# Mutating a nanobody against a tail assembly chaperone

Target, a tail assembly chaperone: MTARAHNPRPGVVLEIIRERETQHAVWGEQNHPAGTGPDVMLLGTLSRFSNLRDVAKVHTDIKAHAGKVTFADILVEEVFEALAEEDPAKLRAELIQVAAVAAQWAEAIDRAEAAR

Starting nanobody: EVQLVESGGRLVRTGGSLRLSCAASGYTFSEYTMGWFRQAPGKEREVVAAISKSDSYAWYADSVKGRFTISRDNAKNTVYLQMNSLKPEDTAVYYCARLRSYSSGYYEEGGRAYWGQGTQVTVSS

Backbone model:
Amino acid sequence: MTARAHNPRPGVVLEIIRERETQHAVWGEQNHPAGTGPDVMLLGTLSRFSNLRDVAKVHTDIKAHAGKVTFADILVEEVFEALAEEDPAKLRAELIQVAAVAAQWAEAIDRAEAAR
Amino acid sequence: EVQLVESGGRLVRTGGSLRLSCAASGYTFSEYTMGWFRQAPGKEREVVAAISKSDSYAWYADSVKGRFTISRDNAKNTVYLQMNSLKPEDTAVYYCARLRSYSSGYYEEGGRAYWGQGTQVTVSS
Repeated sequence: MTARAHNPRPGVVLEIIRERETQHAVWGEQNHPAGTGPDVMLLGTLSRFSNLRDVAKVHTDIKAHAGKVTFADILVEEVFEALAEEDPAKLRAELIQVAAVAAQWAEAIDRAEAAR
Repeated sequence: EVQLVESGGRLVRTGGSLRLSCAASGYTFSEYTMGWFRQAPGKEREVVAAISKSDSYAWYADSVKGRFTISRDNAKNTVYLQMNSLKPEDTAVYYCARLRSYSSGYYEEGGRAYWGQGTQVTVSS
């Protein structure tokens, strides 16, 4: 594979699919309550998910404005957006966004490795 | 057409207080983080305070913490900055801003920040 080859997004997405297959082989179908919502407390005592979402959002927005945002900032914000969501359809959409940020970050790592 | 119109800037004495207001229109105000920035002559614009869309969290630069309070009224599409214990170093043009966000895939306007025209605050000795 040449250093200039375009690495299509399906590579990381296919790895995610394979990981889901492995998880299913090990654990089977899993059905758990969501445990999400704006008033749910992180670790029972630390803070409500809605507060953590709002803090993460403000800090990520400030850093983005300054040109200093990181993948870690974006991922943390997306995770708390999901954790603070109690509507199942909105929660599902937020979880897809969390997965997309993780995939985007993995793709960025691959590009950095290919450029070395 | 996002519009942000600041008001309330004026000359005040050291130790005085002043409240700035920013009327917002042209977007869904309640969906965005809002902030106040300032720019002193010959300096870069700096963030002073920011407030979450639900107003449950406010962030402040160290230089104003304890003296300034940001608030918002989503029913009136307005963000405020209450400035107490003013110092000459607070002299600047103050700008209201809708902050840009990476976490929203619905950033329809191309992800840019929007600024008001600014309001001058001058703190005399």

The nanobody starts on a mostly helical site, meeting the target's charged Asp54, Lys57 and Asp61, nonpolar Val58 and Ile62, and His59 and His65. Structures and binding here come from a predictive model, and neither is measured experimentally. All mutations are in the binder, and numbering is sequential along each chain. The baseline is the best design so far.

## Threonine 33 to arginine, serine 101 to lysine

Binder Thr33 in CDR1 hydrogen-bonds to target Asp61, and Ser101 in CDR3 to target Lys57. What happens when both become positively charged?

Result: The design scores about level with the baseline, which stays. Arg33 forms a salt bridge with target Asp61, perhaps offset by repulsion from nearby Lys57. Lys101 finds no lasting partner.

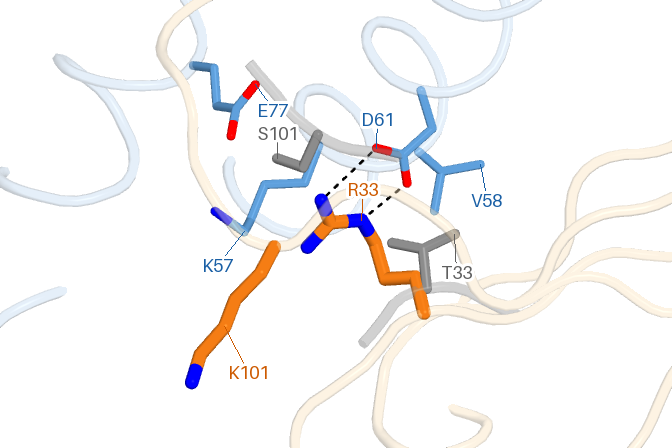
Threonine 33 to arginine and serine 101 to lysine (old gray, new orange), with target Lys57, Val58, Asp61 and Glu77 (blue). The close-ups each come from a single predicted structure, whose polar contacts are dashed; the text goes by what most predictions agree on, which may be fewer bonds.

## Serine 52 to threonine

Binder Ser52 in CDR2 rests against target Asp54. What does threonine's extra methyl group do?

Result: Computed binding goes down, and serine stays. The model cannot place the binder reliably, possibly because this spot has little spare room.

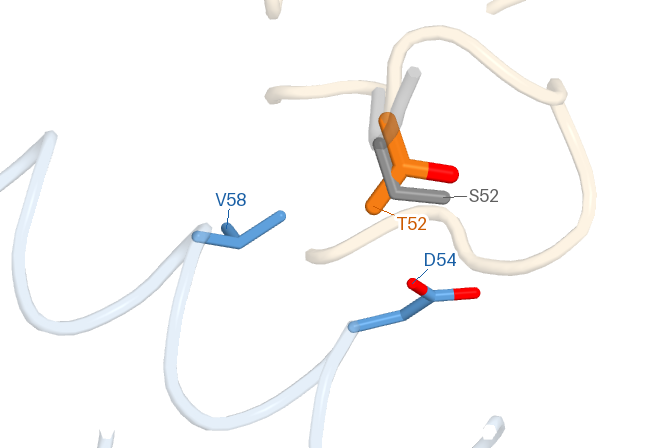
Serine 52 to threonine, with target Asp54 and Val58.

## Serine 56 to glycine, glutamate 108 to proline

Binder Ser56 hydrogen-bonds to target Asp54, while Glu108 in CDR3 has no consistent contact. How do glycine and proline compare?

Result: Predicted binding is essentially unchanged, and neither is kept. Gly56 only grazes target Asp54, suggesting that the hydrogen bond is dispensable.

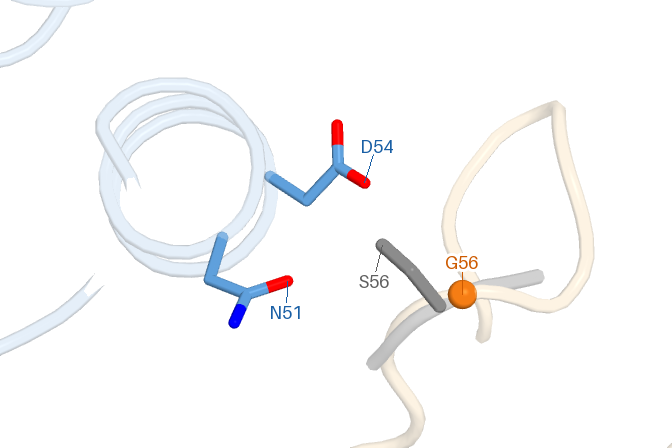
Serine 56 to glycine, with target Asn51 and Asp54.

## Lysine 53 to aspartate

Binder Lys53 in CDR2 has no stable partner on the target. What follows from reversing its charge?

Result: The mutation is predicted to improve binding and enters the baseline. Asp53 forms a salt bridge with target Arg53, which likely outweighs the like charge of target Asp54 nearby. Binder Ser103 also gains a hydrogen bond to target Glu81.

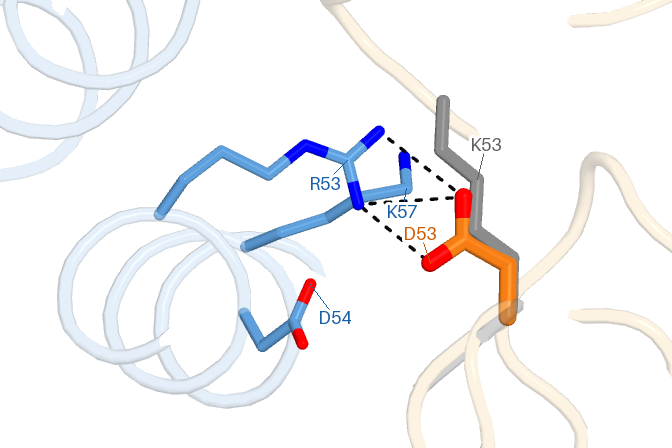
Lysine 53 to aspartate, with target Arg53, Asp54 and Lys57.

## Alanine 50 to glycine, tyrosine 102 to phenylalanine, serine 103 to arginine

Binder Ala50 touches target Ile62, Tyr102 touches target Ala64, Val69 and Ile74, and Ser103 hydrogen-bonds to target Lys57, Glu77 and Glu81. What if all three change?

Result: The design scores below the baseline and is dropped. Phe102 retains the packing, Arg103 trades the hydrogen bonds for salt bridges to target Glu78 and Glu94, and Gly50 scarcely reaches target Ile62. Lost packing at 50 or lost hydrogen bonds could be responsible.

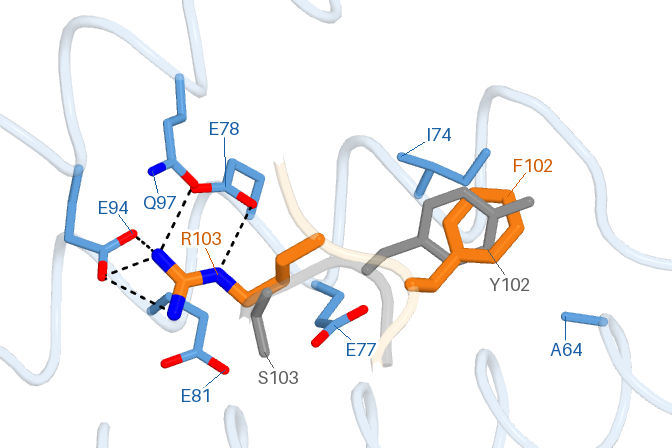
Tyrosine 102 to phenylalanine and serine 103 to arginine, with target Ala64, Ile74, Glu77, Glu78, Glu81, Glu94 and Gln97.

## Serine 104 to asparagine

Binder Ser104 in CDR3 makes no sustained contact. Does a longer polar side chain matter?

Result: Computed binding holds about steady, and serine stays. Asn104 merely brushes target Lys57, probably too lightly to count.

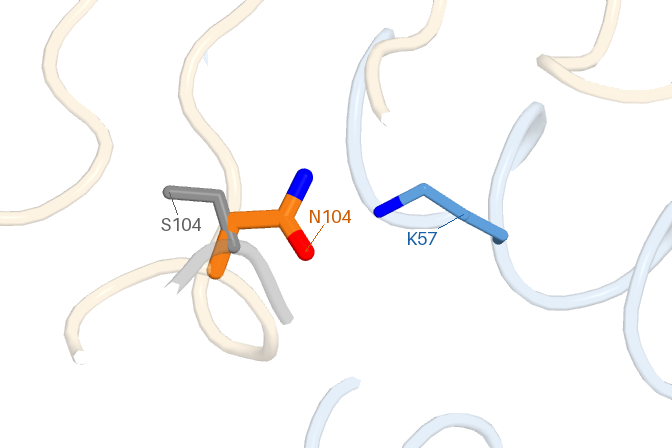
Serine 104 to asparagine, with target Lys57.

## Isoleucine 51 to tyrosine, serine 52 to tryptophan, tryptophan 59 to tyrosine

In CDR2, Ile51 grazes target Val58, Ser52 meets target Asp54, and Trp59 lies against target His59 and Ile62. How do these aromatic replacements fare?

Result: The design is far inferior by the score and is discarded. No reliable pose emerges. Crowding at 51 or 52 is plausible, though the mutations cannot be separated.

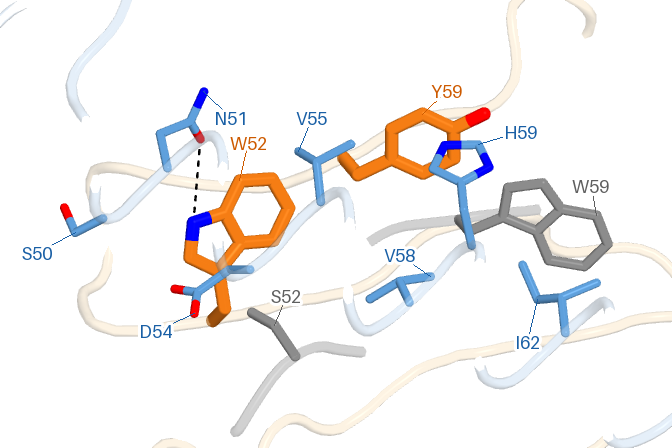
Serine 52 to tryptophan and tryptophan 59 to tyrosine, with target Ser50, Asn51, Asp54, Val55, Val58, His59 and Ile62.

## Serine 54 to threonine, arginine 100 to proline

Binder Ser54 hydrogen-bonds to target Asp54, and Arg100 in CDR3 touches target Ala64. What do threonine and proline change?

Result: Computed binding goes up, and both are carried forward. Thr54 keeps the hydrogen bond and adds packing, while Pro100 contacts target Ala64 and His65. A closer fit or a stiffer loop may explain the gain, which comes although binder Ser103 loses its hydrogen bonds.

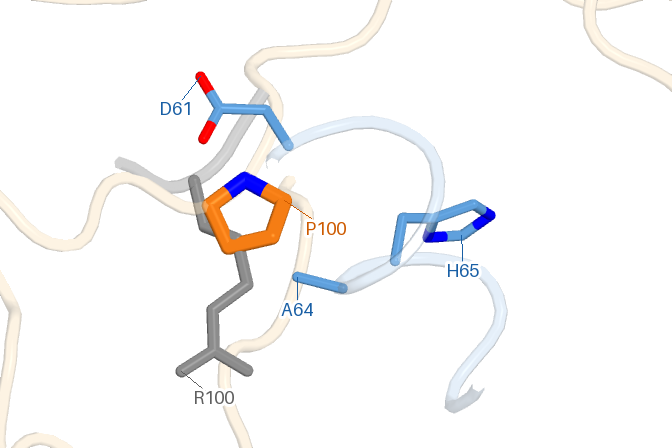
Arginine 100 to proline, with target Asp61, Ala64 and His65.

## Aspartate 53 to lysine, glycine 111 to alanine

Binder Asp53 pairs with target Arg53 and touches Lys57, while Gly111 has no regular contact. What if lysine returns alongside alanine at 111?

Result: The pair is predicted to impair binding greatly and is rejected. Lys53 puts a positive charge near target Arg53, and binder Thr54 and Tyr57 lose packing against target Asp54. Repulsion replacing the salt bridge is the likely cause, though Ala111, still without a partner, may contribute.

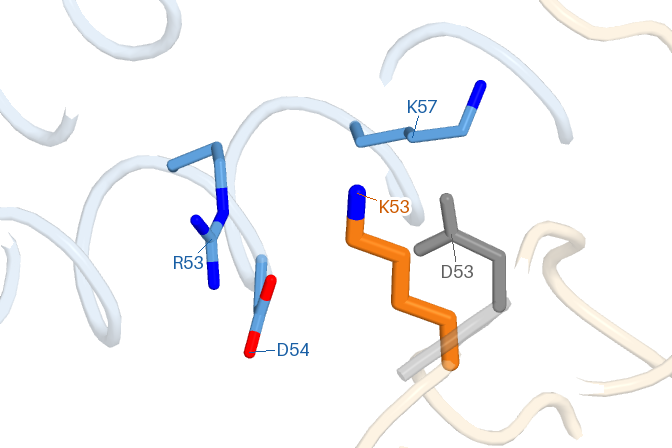
Aspartate 53 to lysine, with target Arg53, Asp54 and Lys57.

## Serine 52 to methionine, tyrosine 57 to leucine

Binder Ser52 meets target Asp54. Tyr57, also in CDR2, lies across target Asp54, Val55, Val58 and His59, hydrogen-bonding to the histidine. How do two nonpolar replacements perform?

Result: The design scores far below the baseline, which stands. Its pose is uncertain, but methionine may crowd the helix, and leucine lacks tyrosine's ring and hydroxyl.

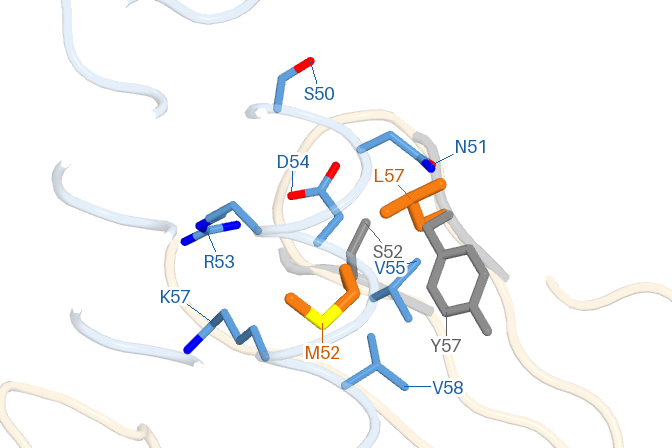
Tyrosine 57 to leucine and serine 52 to methionine, overlaid on the baseline's pose, with target Ser50, Asn51, Arg53, Asp54, Val55, Lys57 and Val58.

## Tyrosine 57 to leucine, serine 101 to arginine

Binder Tyr57 covers that same patch, and Ser101 hydrogen-bonds to target Lys57. What if leucine comes with arginine at 101?

Result: Computed binding drops sharply, with no dependable pose, and neither is kept. Binder Ser52 is intact, so suspicion falls on losing the tyrosine, although Arg101 could share the blame.

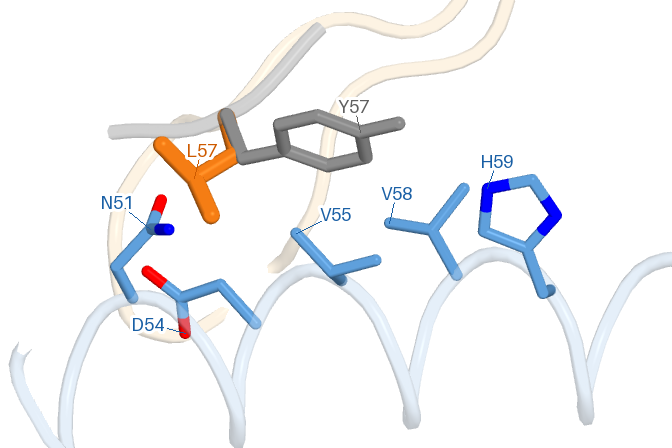
Tyrosine 57 to leucine, overlaid on the baseline's pose, with target Asn51, Asp54, Val55, Val58 and His59.

## Serine 52 to leucine, tyrosine 57 to valine

Binder Ser52 and Tyr57 both touch target Asp54, the tyrosine reaching on to His59. How do branched nonpolar side chains compare?

Result: By the score, this design is far inferior, and it is set aside. The model settles on no clear arrangement, perhaps reflecting too much bulk at 52 and too little reach at 57.

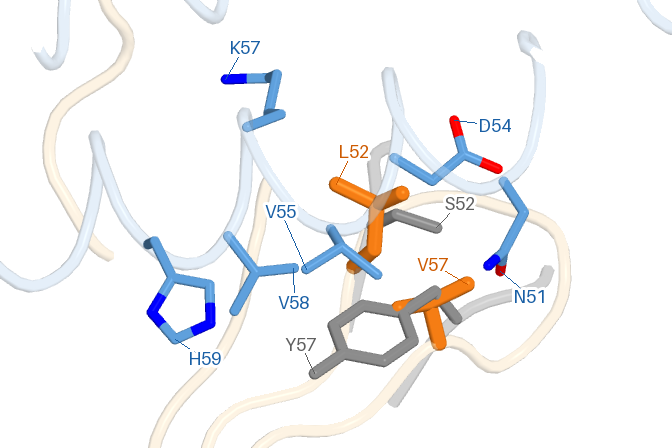
Tyrosine 57 to valine and serine 52 to leucine, with target Asn51, Asp54, Val55, Lys57, Val58 and His59.

## Serine 103 to threonine

Binder Ser103 now has no persistent contact. What does threonine do there?

Result: The score hardly moves, so serine stays. Thr103 hydrogen-bonds to target Glu77 and Glu81, but these bonds may simply replace ones to water.

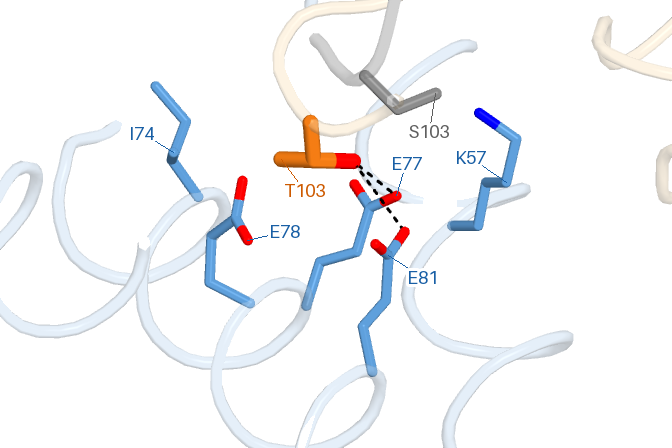
Serine 103 to threonine, with target Lys57, Ile74, Glu77, Glu78 and Glu81.

## Alanine 113 to threonine

Binder Ala113 in CDR3 just brushes target His65. What is the effect of a larger, polar side chain?

Result: The design scores above the baseline and replaces it. Thr113 presses against target His65 and hydrogen-bonds to it, which probably accounts for the gain.

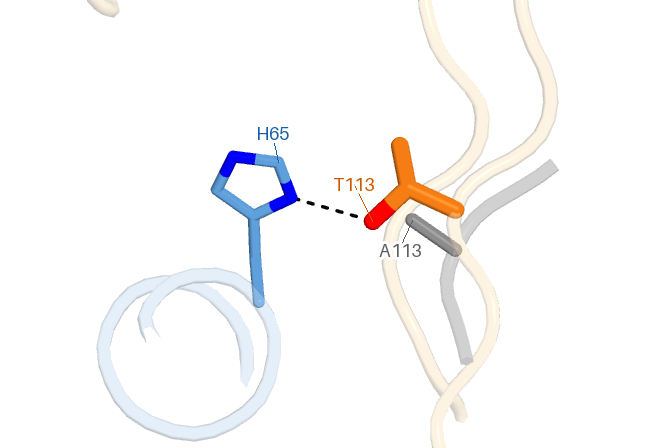
Alanine 113 to threonine, with target His65.

## Isoleucine 51 to tryptophan

Binder Ile51 makes only glancing contact with target Val58. How does tryptophan fare?

Result: Computed binding goes down steeply, and isoleucine stays. Trp51 still only grazes that valine. Binder Asp53 loses its salt bridge, and Leu99 its packing against target His65, so the bulky ring may shift CDR2 and the binder's seating.

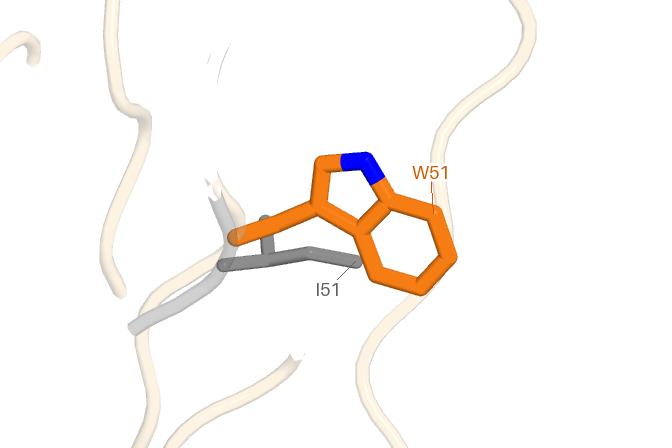
Isoleucine 51 to tryptophan, with no target residue near enough to draw.

## Aspartate 55 to glycine, tyrosine 102 to valine, tyrosine 107 to aspartate

Binder Asp55 has no steady partner, Tyr102 now touches target Ile74, and Tyr107 rests on target Ala64 and Val69. What happens when all three shrink?

Result: The design is superior by the score and becomes the baseline. Val102 contacts target Thr60 and Ile74, while Gly55 and Asp107 make no lasting contact. The contacts do not clearly explain the gain, and no single mutation can be credited.

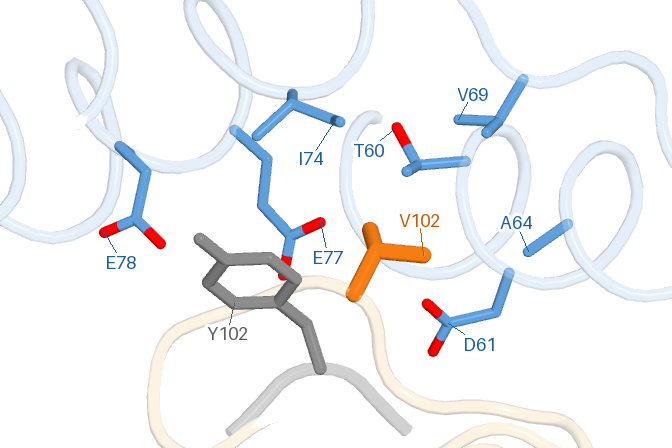
Tyrosine 102 to valine, with target Thr60, Asp61, Ala64, Val69, Ile74, Glu77 and Glu78.

## Serine 103 to threonine, beside valine 102

Binder Ser103 now skims target Glu77, Glu78 and Glu81. How does threonine do in this setting?

Result: Predicted binding is much the same, and the baseline stands. Thr103 hydrogen-bonds to target Glu77 and touches Glu78, again suggesting that this acidic patch offers little net reward.

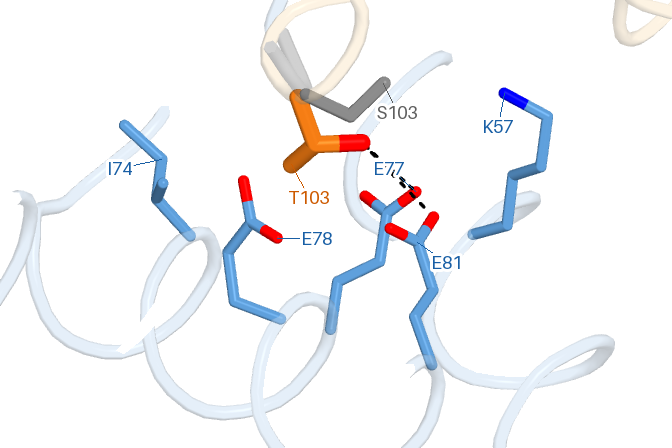
Serine 103 to threonine, with target Lys57, Ile74, Glu77, Glu78 and Glu81.

## The best design

The best design scores far above the start and has a confidently predicted interface. It carries lysine 53 to aspartate, serine 54 to threonine, aspartate 55 to glycine, arginine 100 to proline, tyrosine 102 to valine, tyrosine 107 to aspartate and alanine 113 to threonine.

Its sequence: EVQLVESGGRLVRTGGSLRLSCAASGYTFSEYTMGWFRQAPGKEREVVAAISDTGSYAWYADSVKGRFTISRDNAKNTVYLQMNSLKPEDTAVYYCARLPSVSSGYDEEGGRTYWGQGTQVTVSS

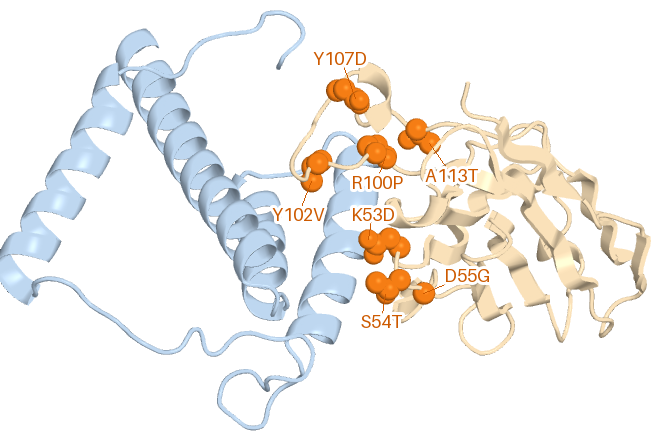
The final complex, with the target pale blue, the binder pale orange and mutated side chains as orange spheres.

## What does this target want from a binder?

In CDR2, the predictions favor a small serine at 52 against target Asp54 and a negative charge at 53 facing target Arg53. They also appear to favor tyrosine at 57, spanning the helix to target His59, although it is never mutated alone.

Further along, binder Thr33 hydrogen-bonds to target Asp61, and nonpolar Ala50, Trp59 and Leu99 cover target Ile62. Binder Phe37, Leu99, Pro100 and Trp115 surround target His65, where a hydrogen-bonding threonine at 113 is favored. Binder Thr54, Pro100 and Val102 are supported only as parts of combinations.

The predictions argue against bulky aromatics at 51, larger side chains at 52, lysine at 53 and, less certainly, aliphatic residues at 57. Extra bonds from position 103 to the target's glutamates bring no evident computed benefit.